Substitutions in an antibody Fv modelled against a barstar domain-containing protein

Target, a barstar (barnase inhibitor) domain-containing protein from Spirochaetota, possibly one domain of it: MGIDIHIEDENGVTLQIIYSDIRNLFSEVVNKLNTNEFWKCIDPYGDTIFNHLQFPTVVAEINKIELSFIDEIHKREINEIKKLINDINITNHLYLCFVGE

Starting antibody Fv, heavy and light variable domains: VH: DVQLQESGPSLVKPSQTLSLTCSVTGDSKFLLGRSWIRKFPGNRLEYMGYVDYSGSAYYNPSLKSRISITRDTSKNQYYLDLNSVTTEDTATYYCANQAGDYWGQGTLVTVSA VL: DIVLTQSPATLSVTPGNSVSLSCRASQSVGRSLHWYQQKSHESPRLLIKYASRSASGIPSRFRGRGRGTRFRLSINSVETEDFGMYFCQQSYSRSYTFGGGTKLEIK

Modelled complex:
């Protein structure tokens, strides 16, 4: 079980679910980087929500993961997650949620 | 403003393939991961499967040998194919987004000789 | 396959009273347990997602709680519009499943 990413609108409707199912990518990140200023704020057992203004920060932190020598499957998923976040970055009424167990 | 609508035949003969379409209208470009659910007589719901953001499909194991869920994102349409139907497949079929926030109104499909 | 067992099968209540519906999972589903309402001749309606979070537009009298294998849906001060079927659904595994349902009916 891992940490998934949801895209939600301002009414709380879940527009997209991105399973981080290769298999605990974000759970591994939160565990390994537990002293990192950004990742320590992600609740592995609850919801952590970012508004539109915070999306560039989220992308920047995800980019740092790519520099940590993860495998090809994780790289592909990270690129797809970043593409999705960039696709919604032009819409100022959306939220990005890290959804833990 | 987002609407889902099921369409397809209401009557299918045993051994044929049941094919349904879900059409999505409104501001729905991020409404990915489409699901098919059915309700049997007697008020039992069965989750049939869904297609995720990447286009990968995930199916109820009891249906895996005969179900296909596909999409055409350019048409905003999502498709259910259920092969080799029997009278036990008689149900009301719904499409929904993966998270369950939006549902179609449902279409009754009767499988009868 | 994760089996969700709902109890009771039928719950009779006088409007104005409060009720609690139970859903038990055959294995832990974390918080990935959702509640739906389905009234006669209507499509299912999402009430509660991820155990305790209200879906959009849902009255505050509906509340969910639980984690792991045991979950409850509470309805405070039941209204006549609340009668119908209630289903739990898990999304912990990619093979999503529904519970068998609880029928809420007028006493």
């Amino acid at each position: 079980m891992g940490i998934d990413i949801h895209i939600e609108d301002e009414n709380g409707v879940t527009l997209q679910i991105i399973y981080s199912d290769i298999r605990n990518l974000f759970s591994e990140v939160v565990n390994k980087l537990n002293t990192n200023e950004f990742w320590k704020c992600i609740d592995p057992y609850g919801d952590t929500i970012f508004n539109h203004l915070q999306f560039p920060t989220v992308v920047a932190e995800i980019n740092k993961i790519e520099l940590s020598f993860i495998d090809e499957i994780h790289k592909r998923e990270i690129n797809e997650i970043k593409k999705l976040i960039n696709d919604i970055n032009i819409t100022n009424h959306l939220y990005l949620c890290f959804v833990g167990e | 403003d987002v609407q889902l609508q099921e369409s397809g035949p209401s009557l299918v003969k045993p051994s044929q393939t049941l094919s349904l379409t879900c059409s999505v209208t409104g501001d729905s470009k991020f409404l990915l991961g489409r699901s098919w659910i059915r309700k049997f007589p007697g008020n039992r719901l069965e989750y049939m499967g869904y297609v995720d953001y990447s286009g990968s499909a995930y199916y109820n194991p009891s249906l895996k040998s005969r179900i296909s869920i596909t999409r055409d994102t350019s048409k905003n349409q999502y498709y259910l194919d259920l092969n080799s139907v029997t009278t036990e497949d008689t149900a009301t079929y719904y499409c929904a987004n993966q998270a369950g926030d939006y549902w179609g109104q449902g279409t009754l499909v009767t499988v009868s000789a | 396959d994760i089996v969700l067992t709902q109890s009771p099968a039928t719950l009779s209540v006088t409007p104005g009273n409060s009720v609690s519906l139970s859903c038990r999972a055959s294995q832990s589903v974390g918080r990935s347990l959702h509640w739906y309402q389905q009234k006669s001749h209507e499509s299912p309606r999402l009430l509660i997602k991820y155990a305790s979070r209200s879906a959009s537009g849902i009255p505050s009298r509906f509340r969910g709680r639980g984690r792991g294998t045991r979950f409850r849906l509470s309805i405070n001060s039941v209204e006549t519009e609340d009668f119908g079927m209630y289903f739990c659904q898990q999304s912990y595994s990619r093979s999503y499943t529904f519970g068998g349902g609880t029928k809420l009916e007028i006493k």

The site spans target strand residues D4, H6, E8 and L15 to I18, the loop from N11 to T14, helix residues including D87 and I88, and a patch around D47 and the terminal E101. Numbering is sequential along each chain. Binder residues are marked heavy or light, and all others belong to the target. The structures and binding effects described here are computed predictions, not measurements. Each trial is compared with the parent, the best design up to that point.

Trial 1 combines heavy D101E with light S56P, and the design ranks far better. Heavy E101, in CDR-H3, keeps the aspartate's contact with V13 and its hydrogen bond to the T14 backbone, and now also lies against T14. Light P56, in CDR-L2, exchanges the serine's backbone hydrogen bond and contact at N11 for packing against G12 and V13. Heavy F30 loses touch with L15. The longer acid and the proline ring may both fit this loop more closely, but the trial cannot separate them. Both substitutions pass into the new parent.

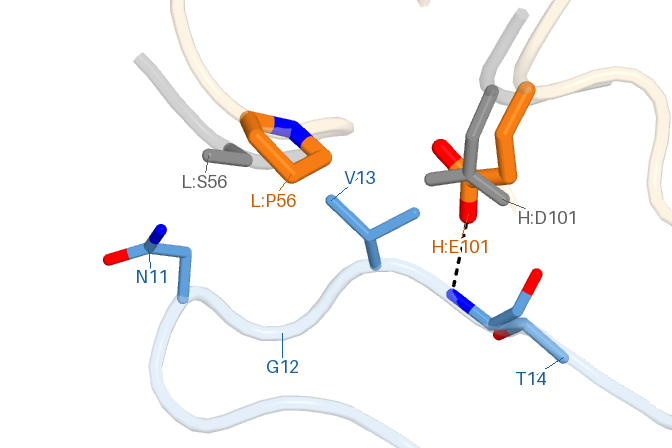
Heavy D101E and light S56P beside target N11 to T14, with old side chains in gray, new ones in orange and target residues in blue. Only one of the repeated predictions is pictured each time, with dashes for its possible hydrogen bonds; some don't hold up in repeat predictions, and the text doesn't count them.

In trial 2, heavy F30Y leaves the ranking about the same. The CDR-H1 phenylalanine rests against D87, I88 and L94, while its backbone hydrogen-bonds to Q16. Tyrosine keeps the bond and L94 but leaves the helix residues, with no evident benefit from its hydroxyl. The parent is unchanged.

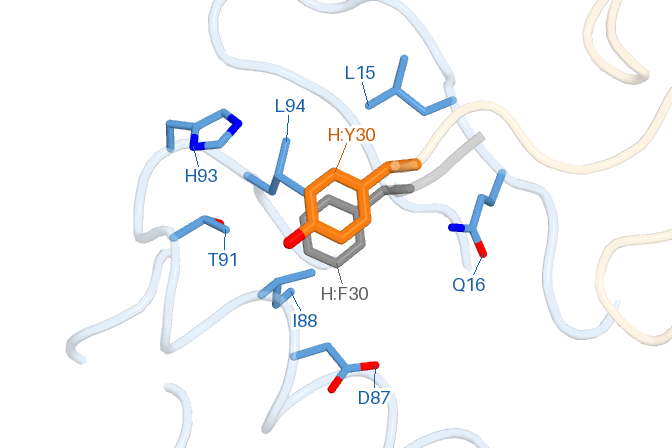
Heavy F30Y with target Q16, D87, I88 and L94.

With heavy F30W, in trial 3, the modelled interface improves. Tryptophan has the same partners as phenylalanine, so contacts alone do not explain the gain. Its broader ring plausibly covers more of the nonpolar surface of I88 and L94. Heavy W30 is carried forward in the new parent.

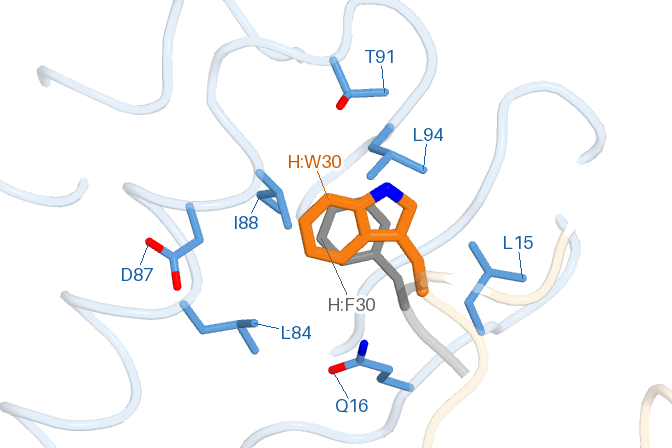
Heavy F30W with target Q16, D87, I88 and L94.

Trial 4 introduces heavy A99V and ranks far worse. The CDR-H3 alanine sits against T14 and I17, whereas valine reaches only T14. Heavy W30 loses its Q16 bond and D87 contact, and heavy L32 leaves Q16, although heavy Y53 picks up Q16 and light R94 meets Y19. The branched side chain seems too bulky here, displacing CDR-H1 from the strand.

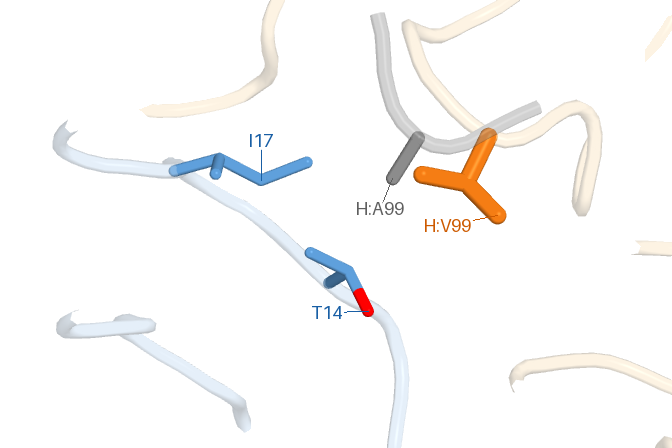
Heavy A99V with target T14 and I17.

Heavy E101Y and light Y92L together, in trial 5, rank worse. In the current parent, heavy E101 hydrogen-bonds to both the backbone and the side chain of T14. Tyrosine stays against V13 and T14 but makes neither bond. Light position 92, in CDR-L3, only grazes target E101 with either residue, and a hydrogen bond from heavy Y53 to E80 disappears. Removal of the carboxylate is the likelier cause, though it is not isolated.

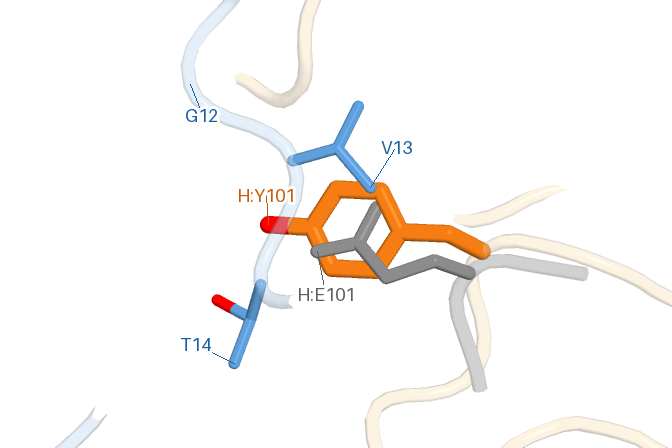
Heavy E101Y with target G12, V13 and T14.

Trial 6 tests light R31H, and the modelled interface deteriorates. The CDR-L1 arginine forms a salt bridge with D47, hydrogen-bonds to the G100 backbone and lies along G46 and target E101. Histidine holds on to G100 and E101 but loses D47 and G46. Being shorter and mostly uncharged, it is probably a poor match for this acidic patch.

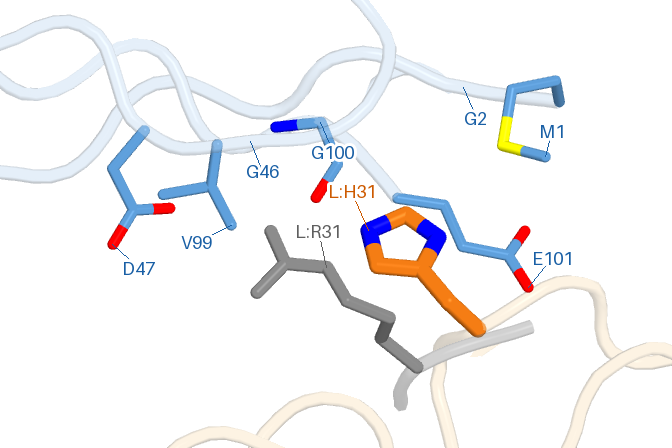
Light R31H with target G46, D47, G100 and E101.

Trial 7 pairs light Y50F with light Y92R and ranks worse. Light Y50, in CDR-L2, hydrogen-bonds to H6 and contacts both H6 and V99, while phenylalanine retains only the packing against H6. Light R92 gains a salt bridge with target E101 but approaches the like-charged R23. The contact of heavy L32 with Q16 and the bond from heavy Y53 to E80 also go. Either the missing hydroxyl or charge repulsion could be responsible.

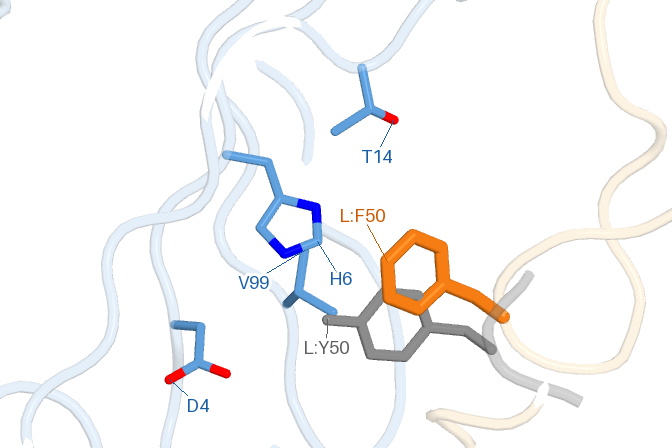
Light Y50F with target H6 and V99.

The modelled interface deteriorates in trial 8 is a statement about two substitutions, heavy W30L and light Y50N. Leucine holds none of the tryptophan's contacts, and asparagine merely brushes H6. Heavy Y53 leaves I18 and E80, while heavy Q98 gains a bond to the I17 backbone and light R94 meets Y19. Both smaller side chains appear to leave target surface uncovered, but their shares of the loss are unknown.

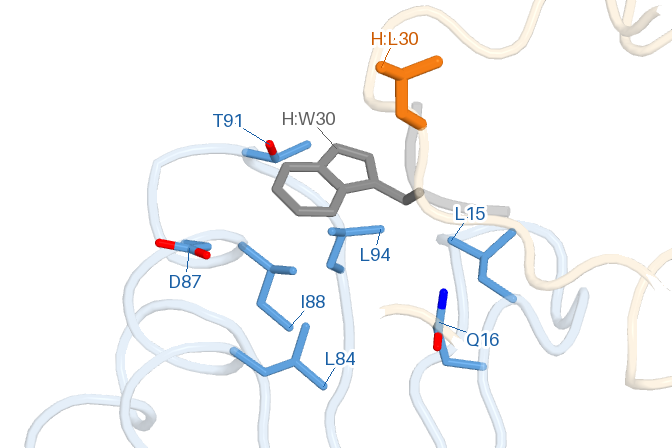
Heavy W30L with target Q16, D87, I88 and L94.

Light R31Y, in trial 9, ranks far worse. Tyrosine touches only target E101, giving up the D47 salt bridge, the G100 bond and the G46 contact. Light R67, a framework residue, loses its bond to the target E101 backbone, and heavy Y53 its bond to E80. Histidine at least preserved the G100 bond, which may explain its smaller penalty.

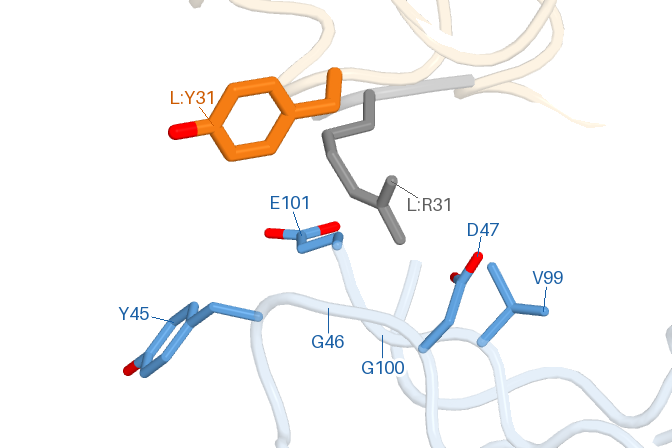
Light R31Y with target G46, D47, G100 and E101.

In trial 10, heavy Y102K with light S32K ranks worse. The CDR-H3 tyrosine rests against V13, and lysine finds no lasting partner in its place. Light K32 forms a salt bridge with D4, where the CDR-L1 serine had no stable contact. The new ion pair may not repay the lost cover of V13, although neither substitution is tested alone.

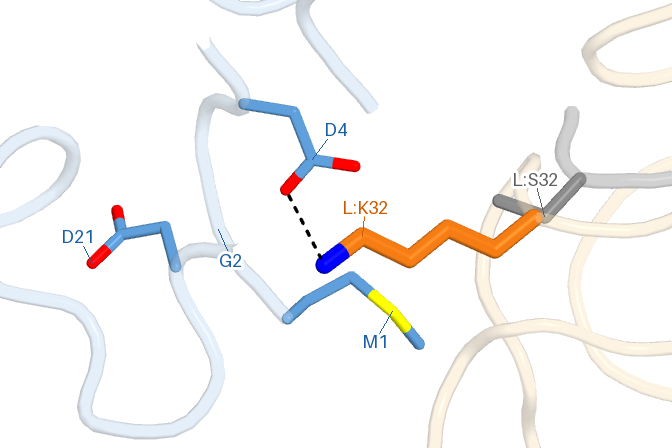
Light S32K with target M1, G2, D4 and D21.

Trial 11 makes heavy L31P, and the modelled interface deteriorates sharply. The CDR-H1 leucine contacts L15, whereas proline only skims Q16. Neighbouring heavy W30 loses its Q16 bond and D87 contact, and heavy Y53 gains Q16 but loses E80. Proline restricts the backbone and lacks an amide hydrogen, so it probably reshapes the loop as well as removing a hydrophobic contact.

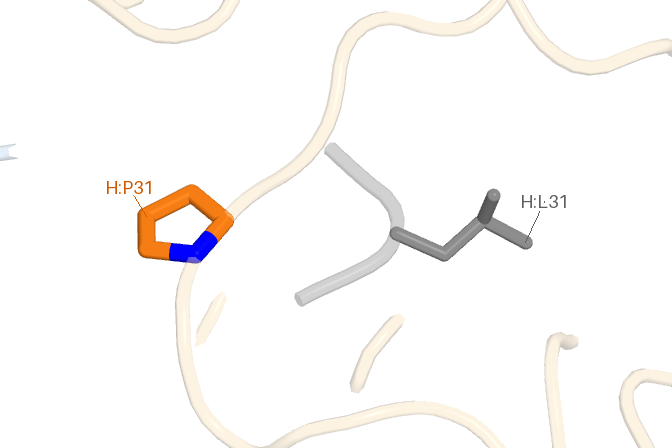
Heavy L31P, with the old binder laid onto the new pose and no target residue near enough to be drawn.

Heavy L32I, in trial 12, ranks about level with the parent. Both side chains lie against Q16, suggesting that this CDR-H1 position tolerates a change in branching. Leucine is retained.

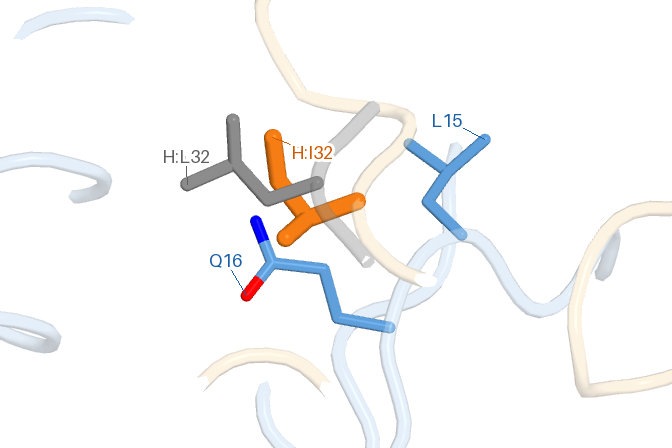
Heavy L32I with target L15 and Q16.

Trial 13, light Y92S, leaves the ranking essentially unchanged, and the parent stands. Serine gives up the tyrosine's marginal contact with target E101, so the ring appears dispensable. The bond from heavy Y53 to E80 vanishes here too, which makes its loss a weak explanation for the declines in other trials.

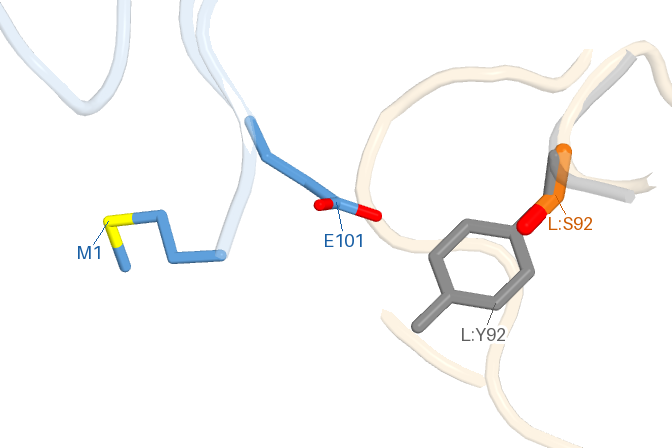
Light Y92S with target M1 and E101.

In trial 14, light P56S restores the starting residue and ranks about the same. Proline sits against G12 and V13, while serine makes only glancing contact with N11 and V13. This points to heavy D101E as the main source of the gain in trial 1, although the reversion is made with heavy W30 present. Proline stays in the parent.

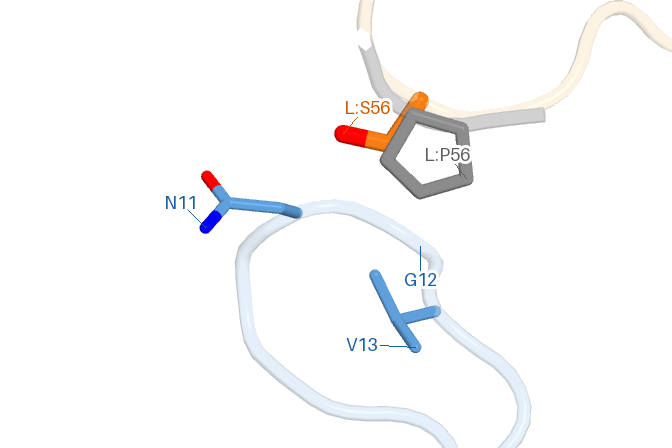
Light P56S with target N11, G12 and V13.

Heavy E101T, in trial 15, ranks far worse. Threonine keeps V13 and the bond to the T14 backbone, but loses the glutamate's packing and side-chain bond with T14. Light K49 gains a salt bridge with E8, and heavy Y53 releases E80. Taken with the aspartate and tyrosine variants, this suggests that the position needs both reach and a good hydrogen-bond acceptor.

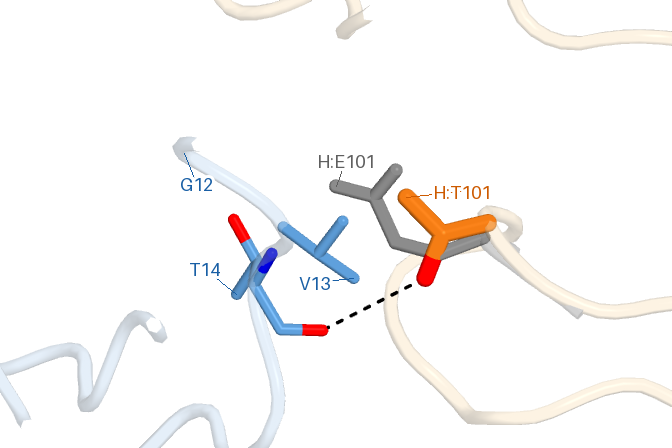
Heavy E101T with target G12, V13 and T14.

Trial 16 combines light Y50F with light R94H, and the modelled interface deteriorates markedly. The pose shifts, taking light F50 from H6 and V99 to I49 and Y95. Light H94, in CDR-L3, meets L53, where arginine had no consistent partner. Light R31 leaves target E101, and heavy Y53 leaves E80. The contacts do not reveal which substitution moves the binder.

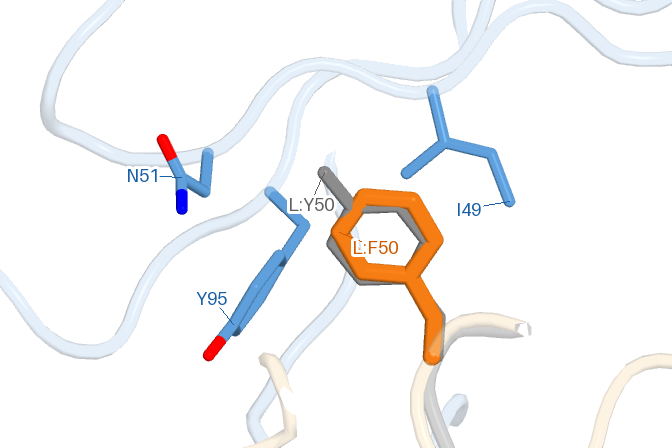
Light Y50F with target I49, N51 and Y95, the old binder laid onto the new pose.

In trial 17, heavy W30V and heavy Q98I together rank far worse. Valine contacts only L15, abandoning Q16, D87, I88 and L94. Isoleucine scarcely reaches I17, against which the CDR-H3 glutamine rested, and heavy Y53 again loses E80. The result fits a need for a large ring at heavy position 30, though the isoleucine may contribute.

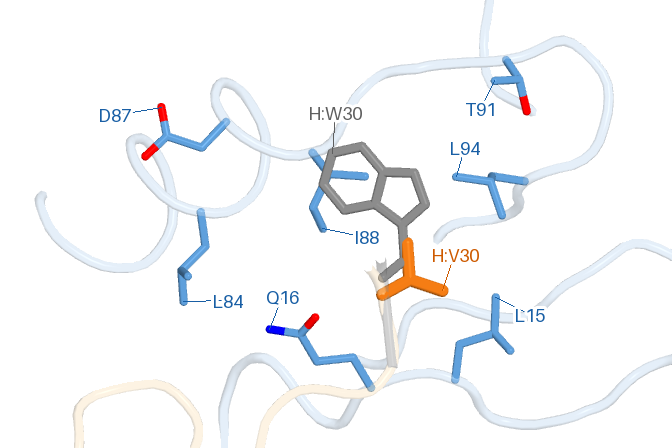
Heavy W30V with target L15, Q16, D87, I88 and L94.

Trial 18 makes light G30R and light R31I and ranks far worse. Light R30 lies against target E101, which glycine only grazed, but light I31 loses G46, D47 and G100. Light R67 trades its backbone bond to target E101 for a salt bridge, and light Y50 leaves V99. An arginine placed one position earlier apparently cannot replace the one that reaches D47.

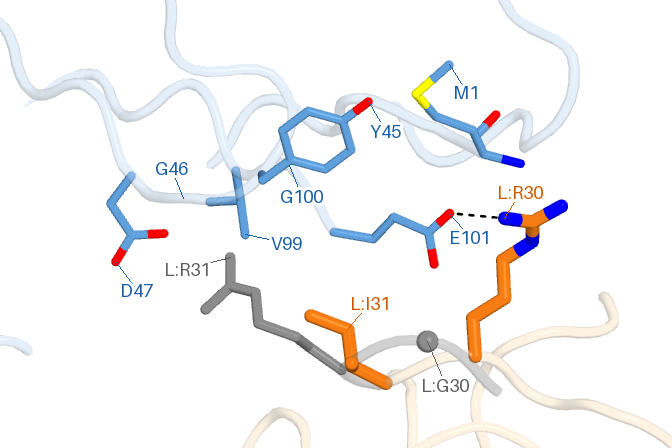
Light G30R and light R31I with target G46, D47, G100 and E101.

The best design overall is the parent from trial 3, carrying heavy F30W, heavy D101E and light S56P. It ranks far better than the start, and its predicted interface is moderately confident.

Final design: VH: DVQLQESGPSLVKPSQTLSLTCSVTGDSKWLLGRSWIRKFPGNRLEYMGYVDYSGSAYYNPSLKSRISITRDTSKNQYYLDLNSVTTEDTATYYCANQAGEYWGQGTLVTVSA VL: DIVLTQSPATLSVTPGNSVSLSCRASQSVGRSLHWYQQKSHESPRLLIKYASRSAPGIPSRFRGRGRGTRFRLSINSVETEDFGMYFCQQSYSRSYTFGGGTKLEIK

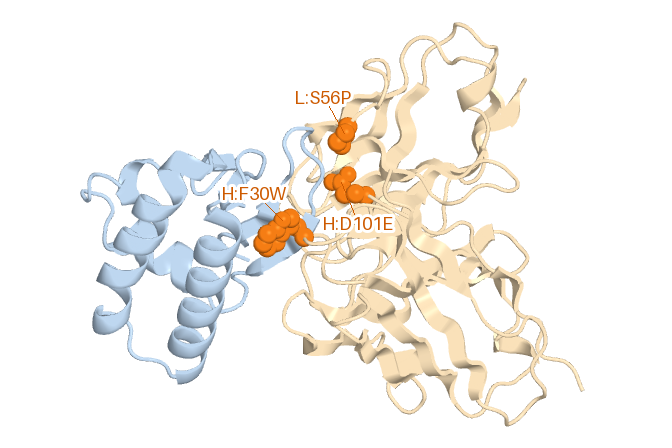
The whole final complex, with the target in pale blue, the binder in pale orange and side chains that differ from the start as orange spheres.

For this target, the predictions favor a broad aromatic ring at heavy 30 over I88 and L94, glutamate at heavy 101 to engage T14, and arginine at light 31 to bridge D47 and G100. They also favor a small side chain at heavy 99, against T14 and I17, and leucine at heavy 31, beside L15. Tyrosines at light 50, by H6, and heavy 102, by V13, appear worth keeping, though that evidence comes only from paired substitutions. Heavy 32, light 56 and light 92 tolerate the single substitutions tried. The predictions argue against added bulk at heavy 99, proline at heavy 31, shortening heavy 101, removing the charge at light 31, and giving up established contacts for new salt bridges at the edge of the site.